Shaping an antibody Fv against a RelE/ParE family toxin

A phenylalanine on one of the target's helices lies amid the binding site, flanked by leucines and charged side chains. The target is a type II toxin-antitoxin system RelE/ParE family toxin from the Chryseobacterium group, possibly a single domain of it.

Target sequence: MFQIEWSVTASKQRAIALEFWIEHNKSQTYSKKIFKESLRFEKLLVKNPFLGQITDFYEVRRVLILKNFSMYYKILNNLILIVAFRDNRRNPNNLEIDK

Starting design: VH: EVQLQQSGPDLVKPGASVKISCKTSGYISIETALHWVKQSHGKSLEWIGGIVLGIDYTSYNQKFKDKATMTVDKSSSTGYMELRSLTSEDSAVYYCTRVDGIFGRSVYFAYWGQGTLVTVSS VL: DIQMTQTTSSLSASLGDRVTITCSASQGIGKNLNWYQQKPDGTVKLLIYYTSNLQSGVPSRFSGSGSGTDYSLTISNLEPEDIATYYCQQSTIYTSTFGGGTKLEIK

Folding the sequences together gives this model.
């Protein structure tokens, strides 16, 4: 029923996080886990769009990925739009969300 | 200018395996993926699966999960697809395709290889 | 699984004609619908992505439209090089499904 889309901003934020942890760890293992968990949450959100916690941003909810990453989304009719993806340890105050 | 160069045609016997290569050029990012598409003679295009180059994440069409295995060699920017337990139904042209921005809003196969003909005969 | 249907498998048209090729999905796909052209020699190229975005280098006589389950590709002024088979596709990071194709011939 619901469709998942990633905004350009959120897609780039996830890619940057994956690239950072590959370089930092000299291994793809953690980044593969982050990626797989983000996909698992897409499926959970399709089943339960209201799963995420309400945030201070108007009509934006978030879910936690592996304790340390936040996936932010909006619900627009039958669309779940992922609007941001944040590494909570590295960018706690620099959240950019597409409107 | 992204280019995809596939290995040459293969003539193989039933029951054997074949491994097809696809070398890609240009800038490769974490968002770059290679996909494989089958086309039997006179038939439509059929998606086999895809592999994200930077993290080896794979997704298979359920129909092909027991037939095909995709791998990547990051150092040579080359993807591989092995087809096993070949039968005459596996005779087809196999295309490699490339996606840049696999994590983006829409996923589309912007670049296509020339195709690799696989012929299974006794 | 999402099924993509192109009910017209073969089409004949005259040069200069306006041609419309249709494609339907078994469920809504949120405009995530692409169109490909396969020439008789087997060469495949992307024409349209995300319903209506024209790929770089594709002539402006090609256009796409649609929403929900129903999509179309239109060629506004048929030219000889448009002899090809046209495939629609829905595609995500998880899965991809092609339609059965529509072979376009010029009479």
């Amino acid at each position: 029923m619901f469709q998942i889309e990633w905004s350009v901003t959120a897609s780039k934020q996830r890619a940057i996080a994956l690239e950072f942890w590959i370089e930092h760890n000299k291994s793809q293992t953690y980044s593969k886990k982050i990626f797989k968990e983000s996909l698992r949450f897409e499926k959970l959100l399709v089943k339960n769009p209201f799963l995420g916690q309400i945030t201070d941003f108007y009509e934006v909810r978030r879910v936690l990925i592996l304790k340390n990453f936040s996936m932010y989304y909006k619900i627009l009719n039958n669309l779940i739009l992922i609007v941001a993806f944040r590494d909570n340890r590295r960018n706690p105050n620099n959240l950019e969300i597409d409107k | 200018e992204v280019q995809l160069q596939q290995s040459g045609p293969d003539l193989v016997k039933p029951g054997a395996s074949v491994k097809i290569s696809c070398k890609t050029s240009g800038y490769i990012s974490i968002e770059t993926a290679l996909h494989w598409v089958k086309q039997s003679h006179g038939k439509s295009l059929e998606w086999i699966g895809g592999i994200v180059l930077g993290i080896d994440y794979t997704s298979y069409n359920q129909k092909f999960k027991d037939k095909a295995t995709m791998t990547v060699d990051k150092s040579s920017s080359t993807g591989y697809m092995e087809l096993r337990s070949l039968t005459s139904e596996d005779s087809a042209v196999y295309y490699c395709t490339r996606v840049d921005g696999i994590f983006g809003r829409s996923v589309y196969f912007a670049y296509w290889g020339q195709g690799t003909l696989v012929t299974v005969s006794s | 699984d999402i099924q993509m249907t192109q009910t017209t498998s073969s089409l004949s048209a005259s040069l200069g004609d306006r041609v419309t090729i249709t494609c339907s999905a078994s469920q809504g796909i949120g405009k995530n619908l692409n169109w490909y052209q396969q020439k008789p020699d087997g060469t495949v190229k992307l024409l349209i992505y995300y319903t209506s975005n024209l790929q770089s280098g594709v002539p402006s006589r090609f256009s796409g439209s649609g929403s929900g389950t129903d999509y179309s590709l239109t060629i506004s002024n048929l030219e000889p090089e448009d002899i090809a088979t046209y495939y629609c596709q829905q595609s995500t990071i998880y899965t991809s499904t092609f339609g059965g194709g529509t072979k376009l011939e010029i009479k």

All structures and binding changes here are computed, and none is confirmed by measurement. Binder residues are marked HC (heavy chain) or LC (light chain), numbered sequentially along each chain. Unmarked residues, such as that phenylalanine, F35, belong to the target. Each trial mutates the best design so far and is compared with it.

Trial 1. HC E31, in CDR-H1, rests on A15, and LC I29, in CDR-L1, grazes Q3. Is the target predicted to be bound less tightly after HC E31Q/LC I29V?

Result: No, more tightly, and both mutations stay. HC Q31 hydrogen-bonds to S11 and R14 and lies against A15 and L18, while LC V29 still only grazes Q3. A neutral side chain may suit this partly nonpolar patch, though the two mutations are not separated.

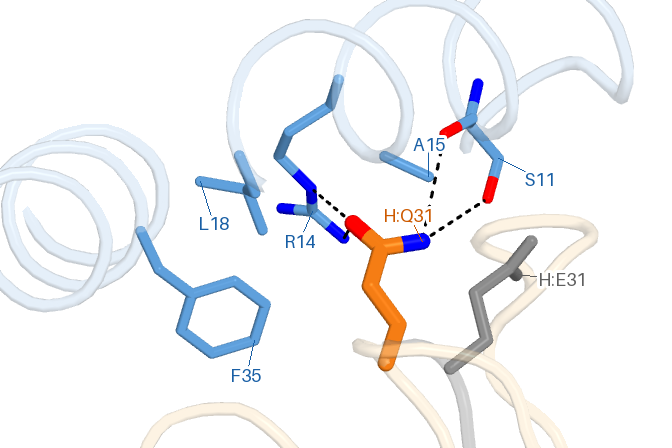
HC E31Q near S11, R14, A15 and L18, with the old side chain gray, the new one orange and target residues blue. Dashes in these pictures mark polar contacts in a single prediction; the text counts only contacts that most of the models share.

Trial 2. HC I30 covers A15, L18, E19 and I22, HC Y57 (CDR-H2) covers F35, K36 and L39, and HC I102 (CDR-H3) makes a backbone hydrogen bond to S11. Is HC I30N/Y57E/I102V predicted to outperform the best design so far?

Result: No, it underperforms by far, and no reliable pose emerges. Putting polar groups on two largely hydrophobic patches is a plausible cause.

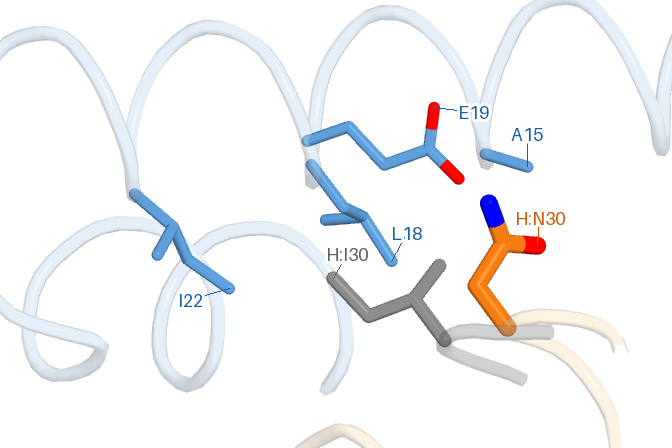
HC I30N, overlaid on the earlier pose, beside A15, L18, E19 and I22.

Trial 3. HC Q31 bonds to S11 and R14, and LC G28 brushes M1 and Q3. Briefly: HC Q31W/LC G28S and predicted binding?

Result: The pair impairs it. LC S28 gains a backbone hydrogen bond to Q3, but HC W31 keeps only the contact with A15 and L18. The bulky ring may unsettle its neighbors, since HC I102 also loses its bond to S11.

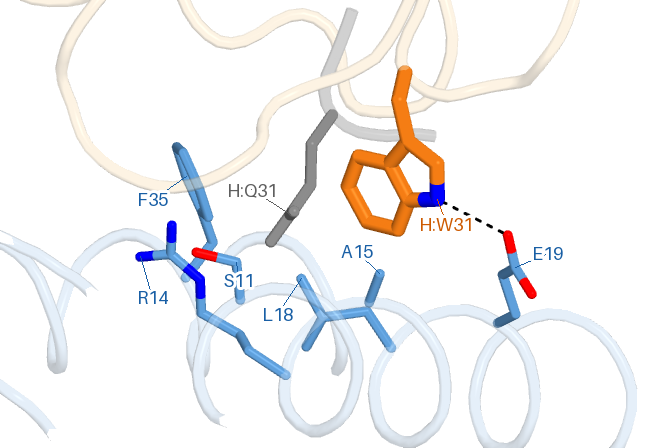
HC Q31W among S11, R14, A15 and L18.

Trial 4. HC F103 touches V8 and bonds to S11 through its backbone, while HC V107 (also CDR-H3) and LC K31 (CDR-L1) make no lasting contact. Is the target expected to be bound less tightly after HC F103N/V107G/LC K31R?

Result: No, more tightly, and all three carry forward. LC R31 forms a salt bridge with E5, HC N103 and HC I102 settle against W6, and HC R105 pairs with E42. Arginine's reach and a reseated CDR-H3 could both contribute.

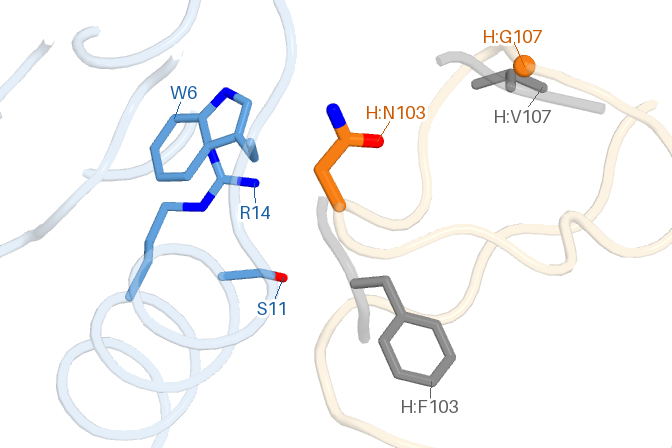
HC F103N/V107G near W6, S11 and R14, with the old binder overlaid on the new pose.

Trial 5. HC Q31 still bonds to S11 and R14 and touches A15 and L18. Does HC Q31E outperform the best design so far in predicted binding?

Result: No, it underperforms. HC E31 forms a salt bridge with R14 and touches L18 and F35, but gives up S11. The ion pair probably fails to repay the cost of stripping water from a charge beside hydrophobic residues.

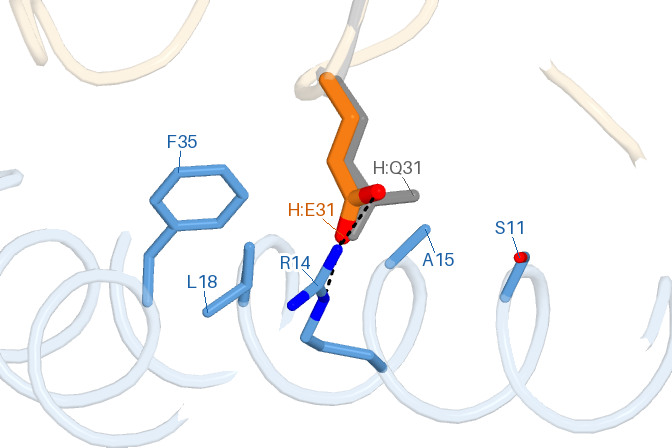
HC Q31E with S11, R14, L18 and F35.

Trial 6. HC I30 lies on A15, L18, E19 and I22, HC Y57 spans K32, F35, K36 and L39, and HC R105 touches L39 and pairs with E42. Briefly: HC I30W/Y57I/R105F and modelled binding?

Result: The set impairs it severely, leaving no dependable pose. The replacements are all hydrophobic, which suggests that shape matters as well as greasiness.

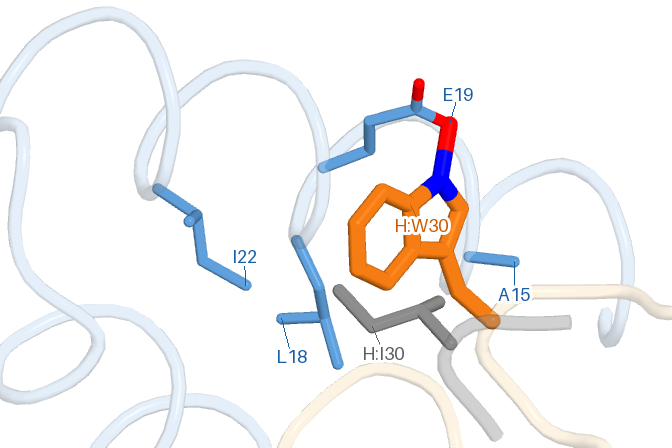
HC I30W beside A15, L18, E19 and I22.

Trial 7. In CDR-H2, HC G54 skims I22 and Q28, and HC D56 makes a backbone hydrogen bond to K32. HC R105 pairs with E42. Is the target predicted to be bound less tightly after HC G54R/D56G/R105V?

Result: No, more tightly, and all three are kept. HC R54 forms a salt bridge with E19, HC V105 leans on F35, and HC G56 makes only glancing contact. The new ion pair and nonpolar contact may outweigh the lost bonds.

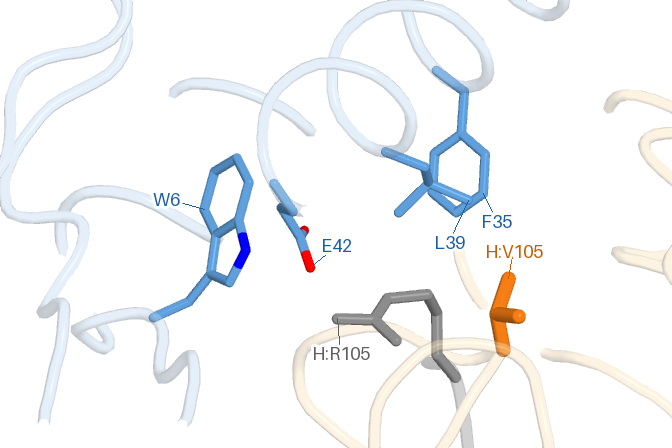
HC R105V with W6, F35, L39 and E42.

Trial 8. LC Y94, in CDR-L3, lies against L39 and K43 and hydrogen-bonds to the L39 backbone. Is LC Y94D expected to outperform the best design so far?

Result: Yes, it does, and it is kept. LC D94 forms a salt bridge with K43, and LC I93 gains contact with E42. Charge pairing with the lysine appears to be worth more than the ring's packing.

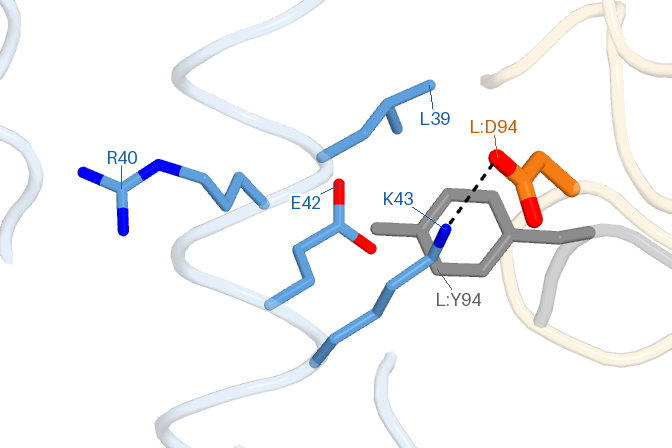
LC Y94D near L39, E42 and K43.

Trial 9. HC Y27 (CDR-H1) grazes E19, HC Y57 covers F35, K36 and L39, and LC G30 (CDR-L1) grazes Q3. Briefly: HC Y27K/Y57S/LC G30L and predicted binding?

Result: The set impairs it greatly, and the pose becomes uncertain. Serine is probably too small to replace the tyrosine at HC 57, though the other mutations may also hurt.

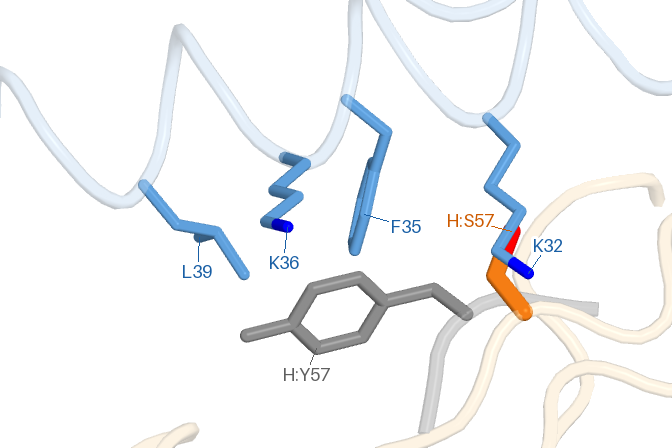
HC Y57S, overlaid on the earlier pose, beside F35, K36 and L39.

Trial 10. HC G56 skims Q28 and K32, HC Y57 covers F35, K36 and L39, and HC V105 touches F35. Is the target modelled as less tightly bound after HC G56S/Y57W/V105A?

Result: Yes, far less tightly, with no trustworthy pose. Tryptophan may be too large for the tyrosine's place, and alanine too short to reach F35.

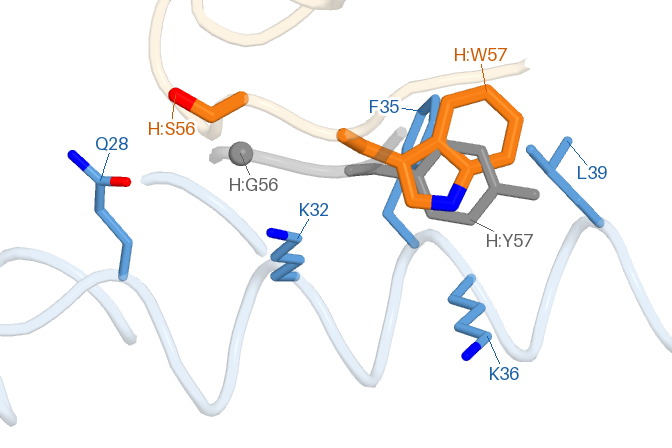
HC G56S/Y57W near Q28, K32, F35, K36 and L39.

Trial 11. HC Q31 bonds to S11 and R14, and HC I55 (CDR-H2) rests on F35. Is HC Q31Y/I55E predicted to outperform the best design so far?

Result: No, it falls far short and yields no reliable pose. A carboxylate against F35 is likely costly, and another large ring at HC 31 may add crowding.

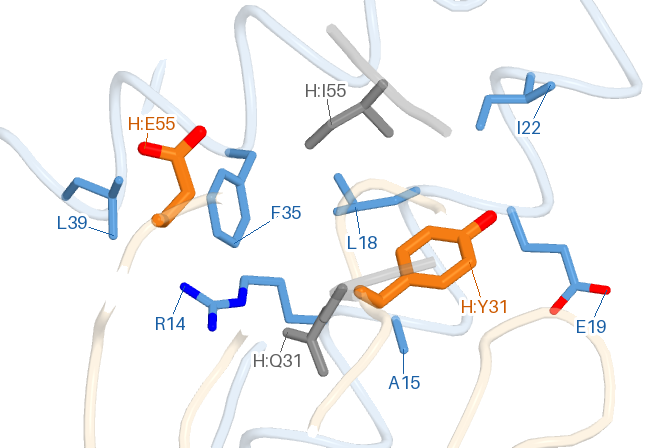
HC Q31Y/I55E with R14, A15, L18 and F35.

Trial 12. HC Q31 bonds to S11 and R14, HC R54 pairs with E19, and HC G56 skims Q28 and K32. Briefly: HC Q31E/R54F/G56D and computed binding?

Result: The set impairs it heavily. HC E31 pairs with R14 and HC D56 regains the backbone bond to K32, but HC F54 merely brushes I22 and Q28. Losing the E19 salt bridge probably compounds the penalty of glutamate at HC 31.

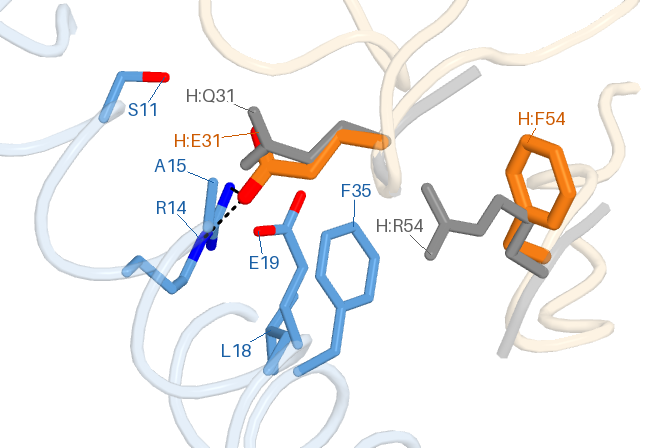
HC Q31E/R54F with S11, R14, L18, E19 and F35.

Trial 13. HC Y57 covers F35, K36 and L39, and LC I93 (CDR-L3) contacts I4, L39, E42 and K43. Is the target expected to be bound less tightly after HC Y57L/LC I93V?

Result: Yes, far less tightly. HC L57 touches K32, F35 and K36, and LC V93 keeps I4, E42 and K43. Neither smaller side chain reaches L39, which may explain the drop.

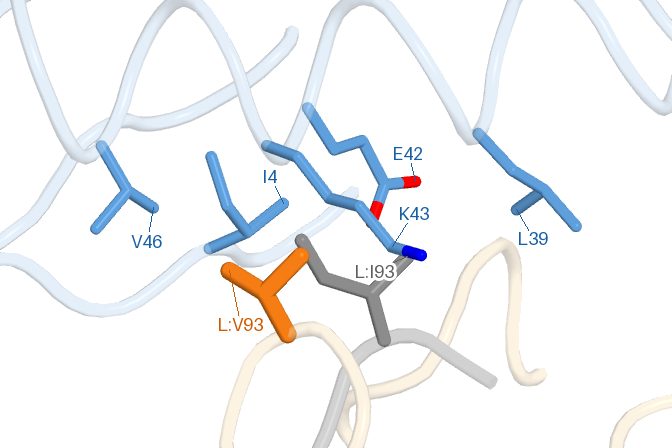
LC I93V among I4, L39, E42 and K43.

Trial 14. HC Q31 hydrogen-bonds to S11 and R14. Does HC Q31I outperform the best design so far in modelled binding?

Result: No, it performs on par, so glutamine stays. HC I31 trades those bonds for contact with F35, and framework residue HC K74 bonds to Q28. The position seems to accept an uncharged, medium-sized side chain, polar or not.

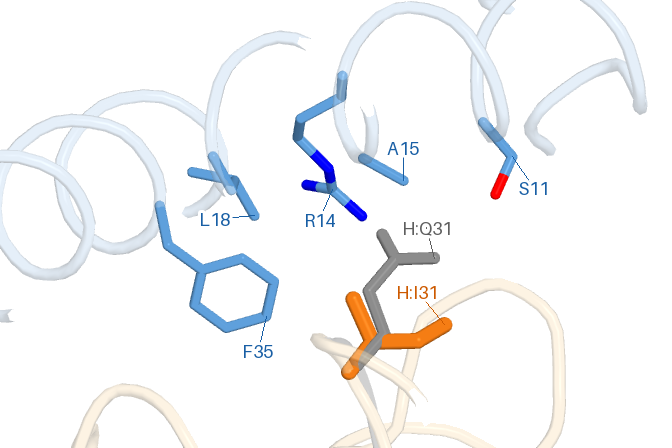
HC Q31I with S11, R14 and F35.

Trial 15. HC R54 forms a salt bridge with E19. Briefly: HC R54W and predicted binding?

Result: The mutation impairs it. HC W54 only grazes Q28. With nothing else mutated, the lost charge pairing is the likely cause.

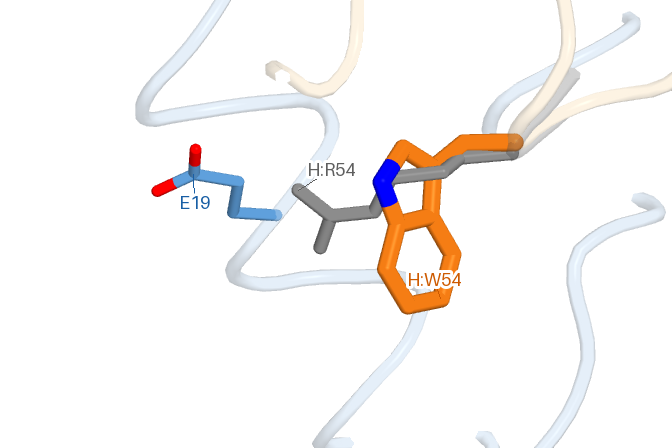
HC R54W near E19.

Trial 16. HC V105 touches F35, LC G30 grazes Q3, and LC D94 pairs with K43. Is the target predicted to be bound less tightly after HC V105I/LC G30V/LC D94S?

Result: Yes, far less tightly. HC I105 keeps F35 and LC V30 meets Q3, N78 and L79, but LC S94 hardly reaches K43. HC N103 also leaves W6, and LC N32 loses its hydrogen bond to Q3. The missing salt bridge and a displaced CDR-L1 may both contribute.

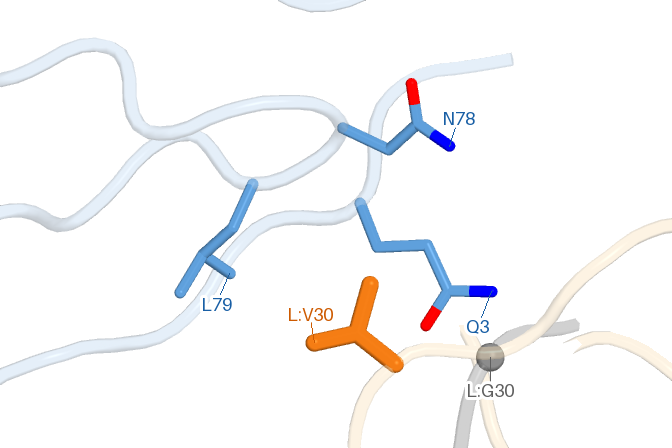
LC G30V beside Q3, N78 and L79.

The best design overall comes from trial 8 and carries HC E31Q/G54R/D56G/F103N/R105V/V107G and LC I29V/K31R/Y94D. Its interface is modelled with confidence, and it is predicted to bind far better than the start.

Final design: VH: EVQLQQSGPDLVKPGASVKISCKTSGYISIQTALHWVKQSHGKSLEWIGGIVLRIGYTSYNQKFKDKATMTVDKSSSTGYMELRSLTSEDSAVYYCTRVDGINGVSGYFAYWGQGTLVTVSS VL: DIQMTQTTSSLSASLGDRVTITCSASQGVGRNLNWYQQKPDGTVKLLIYYTSNLQSGVPSRFSGSGSGTDYSLTISNLEPEDIATYYCQQSTIDTSTFGGGTKLEIK

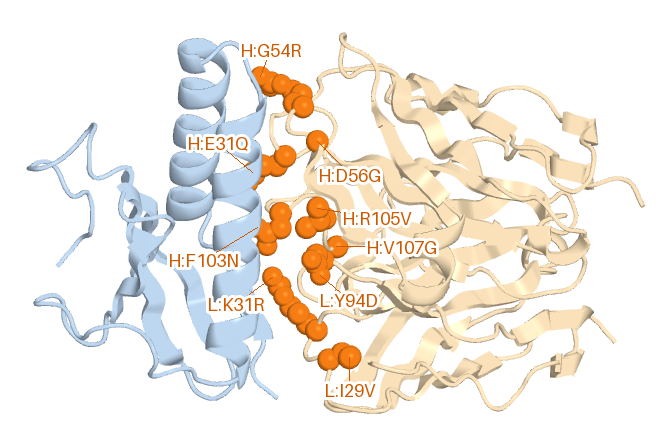
The final complex, with the target pale blue, the binder pale orange and side chains that differ from the start as orange spheres.

What does this target want from a binder? The predictions favor a hydrophobic center: HC V52, I55, Y57 and V105 around F35, HC Y57 and LC I93 on L39, and HC I30 on A15 and L18. Every variant replacing HC Y57 fares far worse, although each carries other mutations too.

Around that center, the predictions favor complementary charges: HC R54 for E19, LC D94 for K43 and, with less direct evidence, LC R31 for E5. HC I102 and N103 cover W6, while LC G28 and N32 hydrogen-bond to Q3. HC 31 does best with glutamine or isoleucine. The predictions argue against glutamate at HC 31 and an aromatic ring at HC 54. From combined mutations only, they also discourage large rings at HC 30 or 31, charges on the F35 patch, and shorter side chains that uncover L39.